Scientist: One phenylalanine stands out on this target, the only aromatic in a site otherwise made of leucines, arginines and a few acids. The target is 2-amino-4-hydroxy-6-hydroxymethyldihydropteridine pyrophosphokinase from Desulfovibrionaceae, an enzyme of folate synthesis, and the binder is a minibinder of 64 residues.
Target sequence: MTEAFICLGSNLGNPEQNLTDALERIENEEGIRIKTLSSVYFTEPQNVKEQPWFANRVACLECDEHLSATELLKILLRIEIELGRDRSGAAVRFGPRMIDLDILFFGQDVVTSELLTLPHPRMTERAFVLVPLAEIASDMALPGKKILVREALNALSYRVDGQKIWQDE
Starting binder sequence: MSEEIEKIKEIFRKIVEKFGDDPDYSMLIRAIKVFLEIDDEKFLEYIVENFFEELIEALEKINQ

Predicted starting complex, target first:
């Protein structure tokens, strides 16, 4: 079994329901189980006052030994597409993504390619990733780095009040 | 890989170059980027089936 961490994010439609729907589809995939879930956190949108807040959640998945990081990526993309297309009806074919599903890391894999980088290259810069990740894995060492999740989080400048997160860029 | 797949990859790279930052194309761009990385023919078929209209429109705009 390989442990993988993913970040779920949404700010369109019903964001919390979109996260729930994505998790249900992930749980139904053969070879994947949800081991641990963070709480849902909310991040204030930057630069646009009337945009909905982003809802974010981190999940730890247990993946069967035969399931690779690229297979997980394909599964997550299928789920993103399916949730975007469940708005059936004649009109919807373009627009922003209803749900974002990003792999943060996959076991101890260190991958650098043009289109896939593991661990996720920007996860240590983002409070909306590290806050929920620290809720479920504060003492875990980041793959390919010599720091713990809590140490990476402590290096950020951010505020948390309950489940709301603010971070300056 | 077949000659057709290599031509499709070239077209996909042009779509990413032109529309990579366009929010109206964000789902298509994400799907294309994944295909370019893993080069899975079944996944290509999935993309074409799910994004046919978006692909046609993007190709028309590239030729403008």
């Amino acid at each position: 079994m390989t442990e993988a961490f993913i970040c779920l994010g949404s700010n369109l439609g019903n964001p919390e329901q979109n996260l729930t729907d994505a998790l249900e589809r992930i749980e139904n995939e053969e070879g994947i189980r949800i081991k641990t879930l963070s709480s849902v956190y909310f991040t204030e949108p930057q630069n646009v006052k009337e945009q909905p807040w982003f809802a974010n959640r981190v999940a730890c998945l247990e993946c069967d030994e035969h399931l690779s990081a690229t297979e997980l990526l394909k599964i997550l993309l299928r789920i993103e597409i399916e949730l975007g297309r469940d708005r059936s009806g004649a009109a919807v074919r373009f627009g922003p993504r209803m749900i974002d599903l990003d792999i943060l890391f996959f076991g101890q894999d260190v991958v650098t390619s043009e289109l896939l980088t593991l661990p996720h290259p920007r996860m240590t810069e983002r409070a909306f990733v590290l806050v929920p990740l620290a809720e479920i894995a504060s003492d875990m060492a980041l793959p390919g780095k010599k720091i713990l999740v809590r140490e990476a989080l402590n290096a950020l400048s951010y505020r948390v009040d309950g489940q709301k997160i603010w971070q300056d860029e | 890989m077949s000659e057709e797949i290599e031509k499709i990859k070239e077209i996909f790279r042009k779509i990413v170059e032109k529309f990579g930052d366009d929010p109206d194309y964000s789902m298509l761009i994400r799907a294309i980027k994944v295909f370019l990385e893993i080069d899975d023919e079944k996944f290509l078929e999935y993309i074409v089936e799910n994004f046919f209209e978006e692909l046609i429109e993007a190709l028309e705009k590239i030729n403008q």
That phenylalanine is F94. What surrounds it, and how does the starting binder meet the site?

Colleague: F94 sits in a target loop beside R93 and R97. Next to that loop, target helices offer a greasy strip, L73, L77 and I81, edged by charged K74, E80 and R85. The binder lays two helices here. Helix 2 brings M27, R30, V34 and I38 to the strip; helix 3 brings F43, Y46 and F51, plus the acids E53, E54 and E57, which face target arginines. The structures and the rankings are both computed, so any effect on binding described here is a prediction and may be mistaken.

Scientist: The starting design is the template, then. Take P23F, in the binder loop before helix 2. P23 comes only marginally near the target's G95 and P96. What does a large aromatic do there?

Colleague: Predicted affinity falls, and the template stays as it is. The model doesn't settle on a placement for F23, so there are no new contacts to read. Perhaps the bulky ring finds no ready pocket beside this loop.

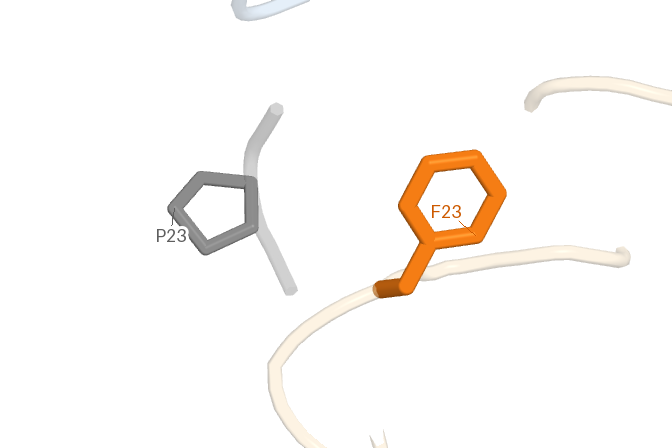
Close-up of P23F, with the old side chain in gray and the new one in orange, laid onto the earlier design's pose; no target residue is close enough to be drawn. Only one of the repeated predictions is pictured each time, with dashes for its possible hydrogen bonds; the text follows the consensus of the predictions, so the two can differ.

Scientist: Next is F51M, on binder helix 3. F51 rests against the target's I81 and R85. Can a flexible, non-aromatic side chain stand in?

Colleague: The variant ranks level with the template, which is kept. That is surprising, because M51 only grazes I81 and loses R85. Elsewhere, binder Y46 no longer packs against I81, and binder E57 loses its salt bridge with R93. The contacts alone don't explain why the ranking holds.

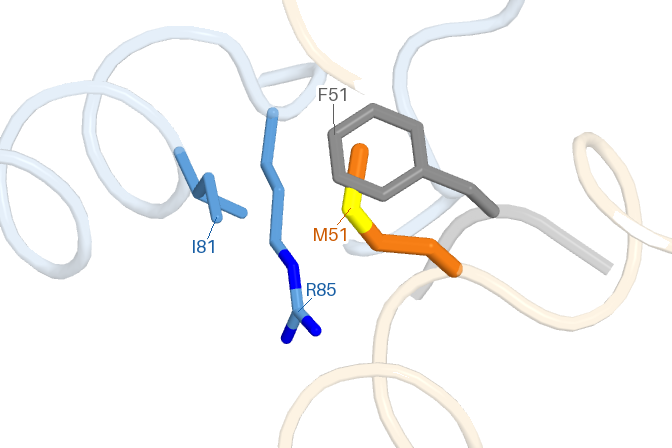
Close-up of F51M, with the target's I81 and R85.

Scientist: D40E lengthens an acid in the loop between the binder's helices. D40 forms a salt bridge with the target's K74, though it also sits near E71, a like charge. Does the extra length matter?

Colleague: Hardly at all: predicted affinity is about unchanged, and D40 stays in the template. E40 keeps both the salt bridge with K74 and the awkward closeness to E71. The likely reason is simply that the charge is the same.

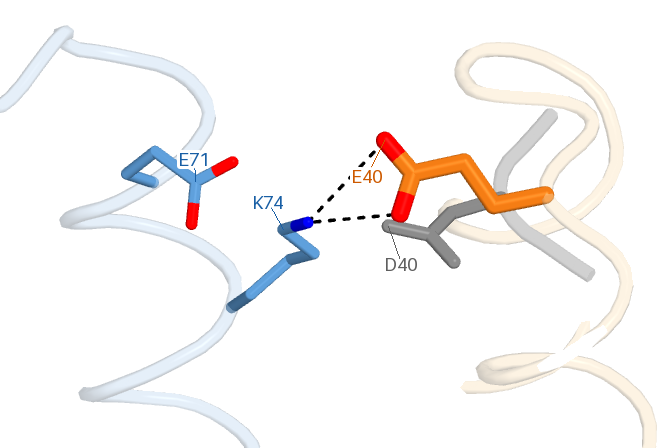
Close-up of D40E, with the target's E71 and K74.

Scientist: F43Q is at the start of binder helix 3, where F43 lies against the target's K74 and L77. What happens when the ring becomes a polar amide?

Colleague: This variant ranks lower, so F43 remains. Q43 has no reliably predicted position, and the contacts with K74 and L77 can't be counted on. A polar side chain probably makes a poorer partner for L77 than a greasy ring does.

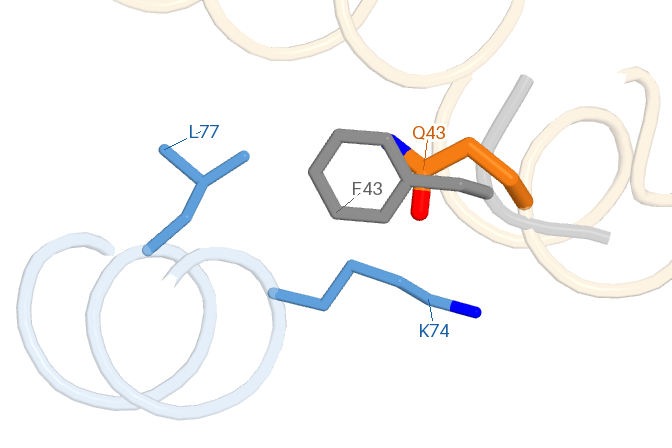
Close-up of F43Q, with the target's K74 and L77.

Scientist: V34I is a small change in the middle of binder helix 2. V34 packs against the target's L73 and L77. Is one more carbon worth anything?

Colleague: It is, by this prediction: affinity rises, and V34I joins the template. I34 keeps L73 and L77 and adds K74 and L115. Around it, binder M27 now reaches L77, and binder E37 trades its hydrogen bond with S113 for one with T70. There are losses too, since binder R30 gives up its packing on E80 and a hydrogen bond to the backbone of L101. The larger greasy side chain probably fills more of the leucine strip.

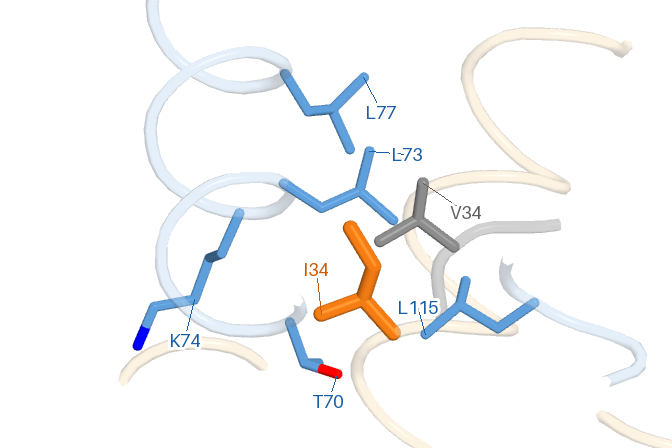
Close-up of V34I, with the target's T70, L73, K74, L77 and L115.

Scientist: With I34 in place, consider M27Y, near the start of the same helix. M27 touches the target's L77, E80, I81 and R97. What does a tyrosine do in that spot?

Colleague: Predicted affinity rises sharply, and the template now carries Y27 as well as I34. Yet the contact list gets shorter: Y27 is seen against L77 and I81 only, while binder E54 shifts its packing from F94 to R93. So the contacts don't account for so large a gain. An aromatic ring does suit a greasy surface with arginines nearby, but that is only an inference.

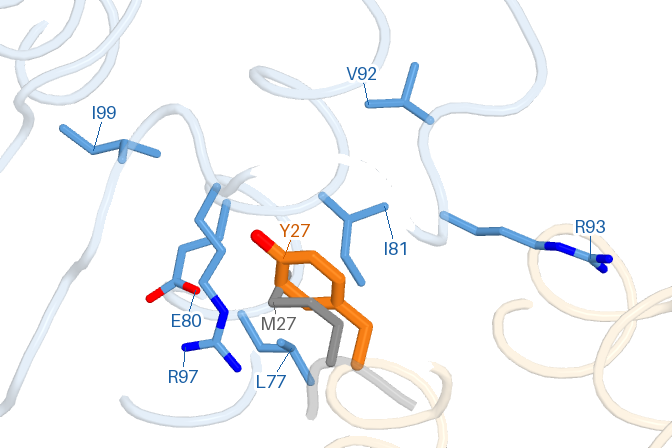
Close-up of M27Y, with the target's L77, E80, I81, V92, R93, R97 and I99.

Scientist: N50Q, on binder helix 3, keeps the amide and adds length. N50 hydrogen-bonds to the target's R85 through both its backbone and its side chain, and packs against it too. Does the longer version hold on?

Colleague: The variant ranks far lower, and N50 stays. Oddly, Q50 keeps both hydrogen bonds and loses only the packing on R85. Binder E54 even gains a salt bridge with R85 and packing on F94, though binder S26 loses its hydrogen bond to R97. The extra length may fit badly against R85, but the contacts don't explain a drop this large.

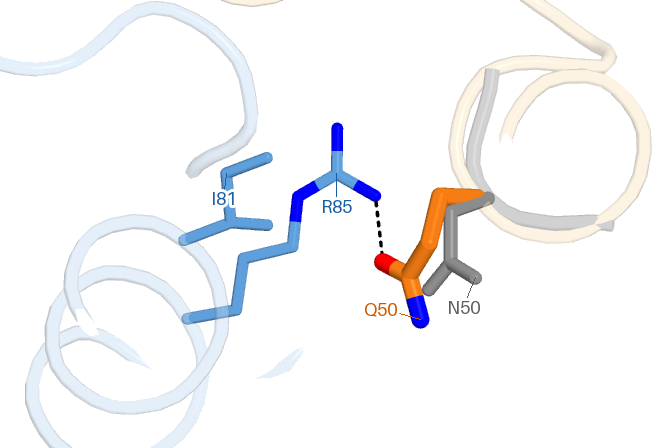
Close-up of N50Q, with the target's I81 and R85.

Scientist: That brings up S26 itself, at the start of binder helix 2, with its hydrogen bond to the target's R97. What about S26Y?

Colleague: Predicted affinity falls, and the change is not kept. Y26 packs against R97 but no longer hydrogen-bonds to it. Binder D24 also loses its contact with F94, while R30, a like charge, is no longer close to R97. A small polar residue seems to suit this spot better than a bulky ring.

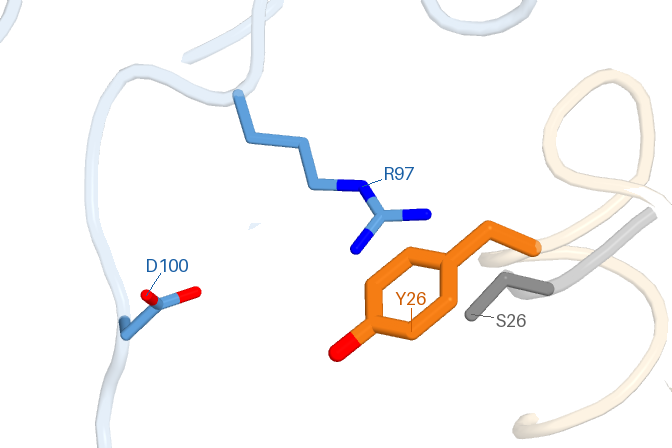
Close-up of S26Y, with the target's R97 and D100.

Scientist: E37D shortens an acid toward the end of binder helix 2. In the template, E37 packs against the target's L115. Is the shorter acid a handicap?

Colleague: Neither a handicap nor a help: the two rank about equal, and E37 is retained. D37 still touches L115 and is modelled with a hydrogen bond to T70, while binder D24 loses its packing on F94. Since both side chains are acids, either can plausibly serve beside a threonine.

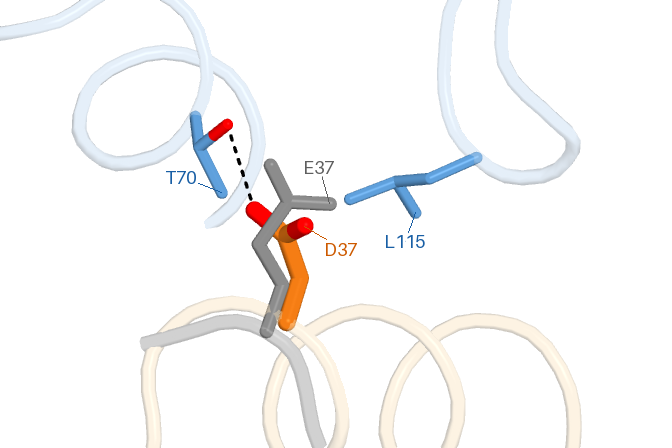
Close-up of E37D, with the target's T70 and L115.

Scientist: Back to position 50, with N50D. Asparagine and aspartate are nearly the same size, and N50 meets the target's R85 through hydrogen bonds and packing. Shouldn't a negative charge please an arginine?

Colleague: On paper, yes, but this variant ranks far lower and N50 stays. The model gives D50 no dependable placement, so no salt bridge with R85 can be claimed. Aspartate lacks the amide, and the charge doesn't seem to make up for that.

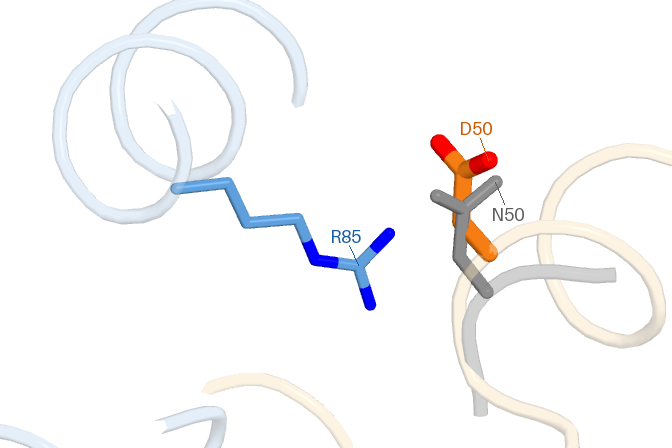
Close-up of N50D, with the target's R85.

Scientist: D24I swaps a charged loop residue for a greasy one. D24 packs on the target's F94, so might isoleucine like that phenylalanine better?

Colleague: The prediction says otherwise. Affinity falls steeply, and D24 is kept. I24 isn't placed with any certainty, so the hoped-for contact with F94 can't be relied on. Being greasy is apparently not enough in this loop, although the model doesn't show what goes wrong.

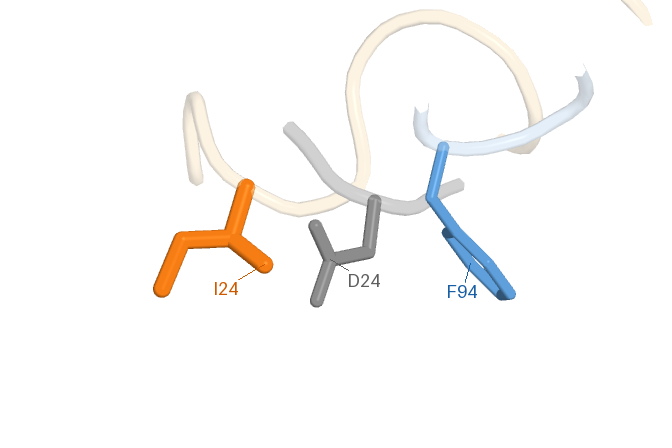
Close-up of D24I, laid onto the earlier design's pose, with the target's F94.

Scientist: A31V adds two carbons on binder helix 2. A31 is only just within reach of the target's L77. Is there room to fill?

Colleague: Apparently not: the variant ranks far below the template, and A31 stays. V31 has no trustworthy position, so there is no new contact with L77 to report. The likeliest reading is that the helix lies too close here for a branched side chain.

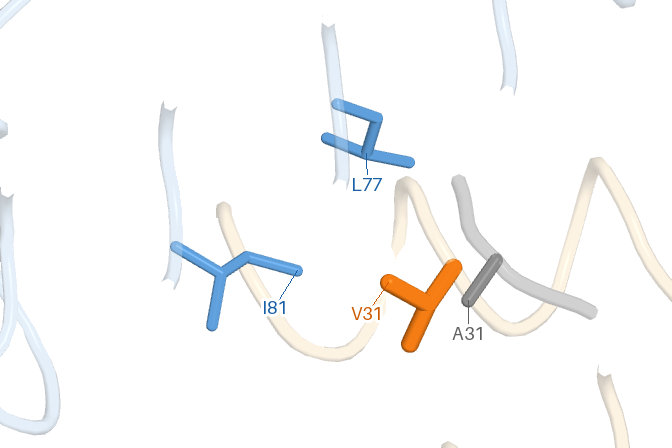
Close-up of A31V, with the target's L77 and I81.

Scientist: I38L, at the end of binder helix 2, leaves the size alone and alters the shape. I38 packs against the target's T70 and K74. Can that matter?

Colleague: It does here. The variant ranks higher, and the template now holds I34, Y27 and L38. L38 keeps T70 and K74 and adds E71. Leucine's branch sits farther from the backbone, which may help it reach across these side chains.

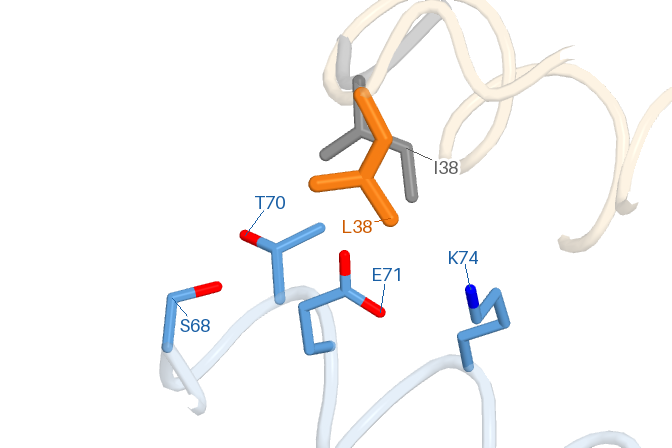
Close-up of I38L, with the target's S68, T70, E71 and K74.

Scientist: Now Y27L, which tests whether position 27 needs a ring or just something greasy. In this template Y27 is seen against the target's L77, E80, I81, V92 and R97.

Colleague: Predicted affinity drops sharply, so Y27 stays. L27 keeps only R97, and binder E54 loses its packing on R93. Leucine is greasy but smaller and has no ring, which probably leaves much of this surface uncovered.

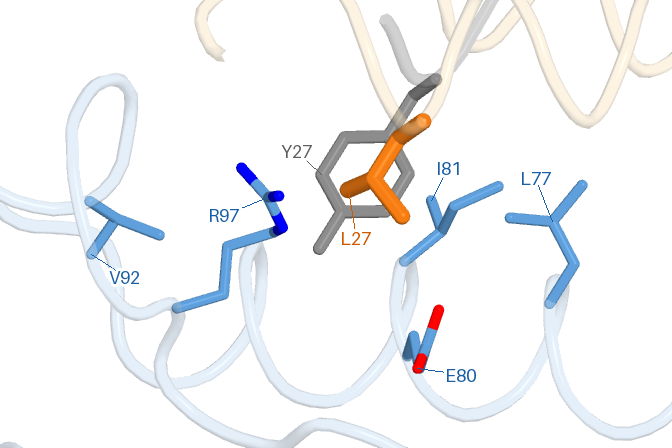
Close-up of Y27L, with the target's L77, E80, I81, V92 and R97.

Scientist: L38V shortens the side chain at position 38, where L38 packs on the target's T70, E71 and K74. Is valine long enough?

Colleague: It ranks far lower, and L38 is kept. V38 reaches only T70. Nearby, binder E37 loses both its hydrogen bond to T70 and its packing there, and Y27 loses V92. The shorter side chain most likely can't span the same stretch of target.

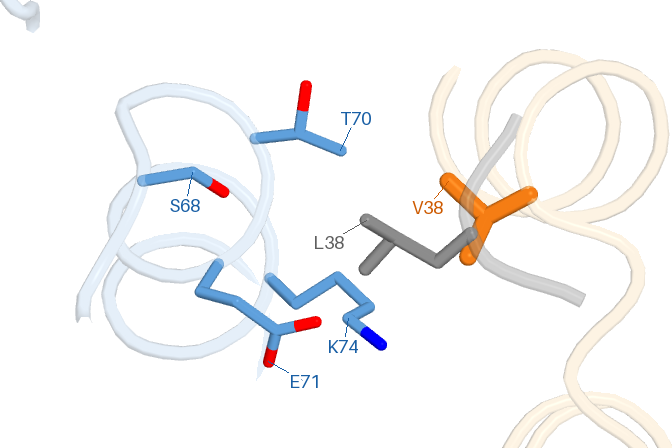
Close-up of L38V, with the target's S68, T70, E71 and K74.

Scientist: E37W puts a large aromatic where E37 hydrogen-bonds to the target's T70 and packs on T70 and L115. Could tryptophan make more of L115?

Colleague: The contact with L115 survives, but predicted affinity falls a long way and E37 remains. W37 packs on S113 and L115 and gives up T70 altogether. Binder F43 gains L77, while Y27 loses L77 and L38 loses E71. Tryptophan's bulk may disturb its neighbors, and it brings no acid to replace the one removed.

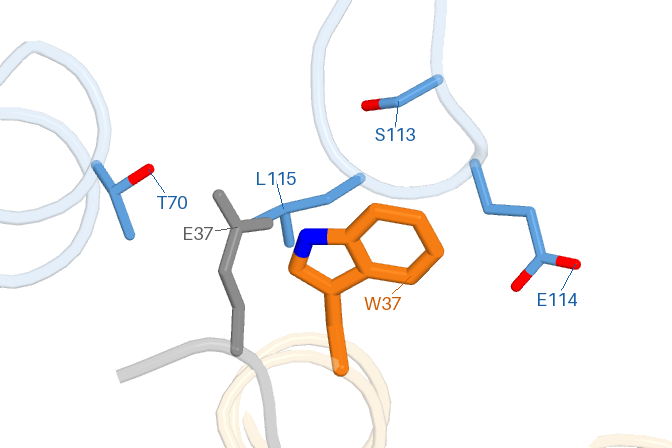
Close-up of E37W, with the target's T70, S113, E114 and L115.

Scientist: L38G removes the side chain at 38 entirely, and with it whatever packs on the target's T70, E71 and K74. How much rests on it?

Colleague: A great deal, it seems: the variant ranks far lower, and L38 stays. G38 has no lasting contact with the target. Binder I34 loses L77, and E37 loses T70 again. Glycine has no side chain to pack, and it also tends to loosen a helix.

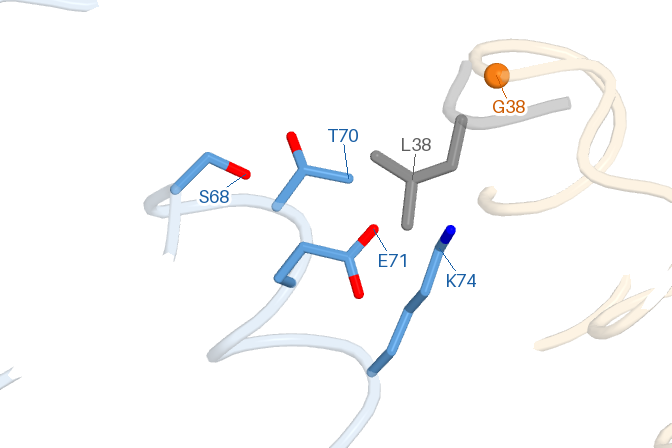
Close-up of L38G, with the target's S68, T70, E71 and K74.

Scientist: That is the last variant. Which design stands at the end?

Colleague: The template with V34I, M27Y and I38L is the overall best, and it ranks far higher than the starting design.
Final binder sequence: MSEEIEKIKEIFRKIVEKFGDDPDYSYLIRAIKIFLELDDEKFLEYIVENFFEELIEALEKINQ

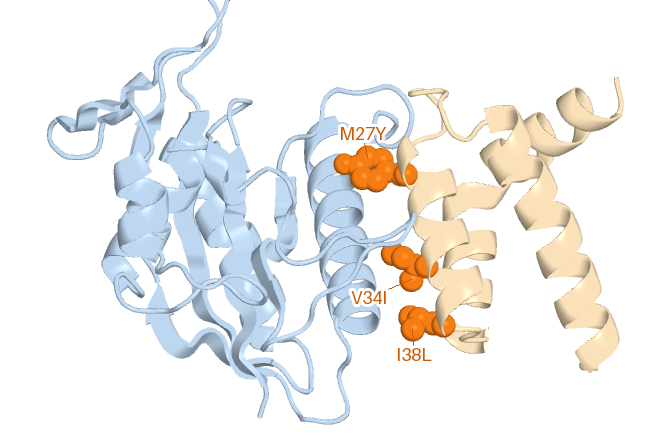
The whole final complex, with the target in pale blue, the binder in pale orange, and the side chains that differ from the start as orange spheres.

Scientist: So what does this target want from a binder?

Colleague: The predictions favor a greasy face on helix 2 that fits the leucine strip closely. Position 27 favors tyrosine over both methionine and leucine, against L77 and I81. Position 34 favors isoleucine over valine, and position 38 favors leucine, since isoleucine ranks lower and valine and glycine fall well short of it.

Scientist: And the polar positions?

Colleague: They favor a specific side chain more than a general type. Asparagine at 50 beats both its longer and its charged relative beside R85. An acid suits position 37, near T70, and position 40, near K74, and at both its length hardly matters. On helix 3, F43 looks better greasy than polar, while position 51 accepts methionine as readily as phenylalanine. E54 and E57 face R93 in the final model, but neither was varied, so their worth is untested.

Scientist: What is best avoided?

Colleague: Extra bulk at P23, S26 and A31, tryptophan at 37, and isoleucine in place of D24. Several of those side chains were never placed with confidence, so the advice is firmer than the explanations. The contact list is also an imperfect guide: Y27 brought the largest single gain while showing fewer contacts at first, and Q50 kept its hydrogen bonds and still ranked far lower.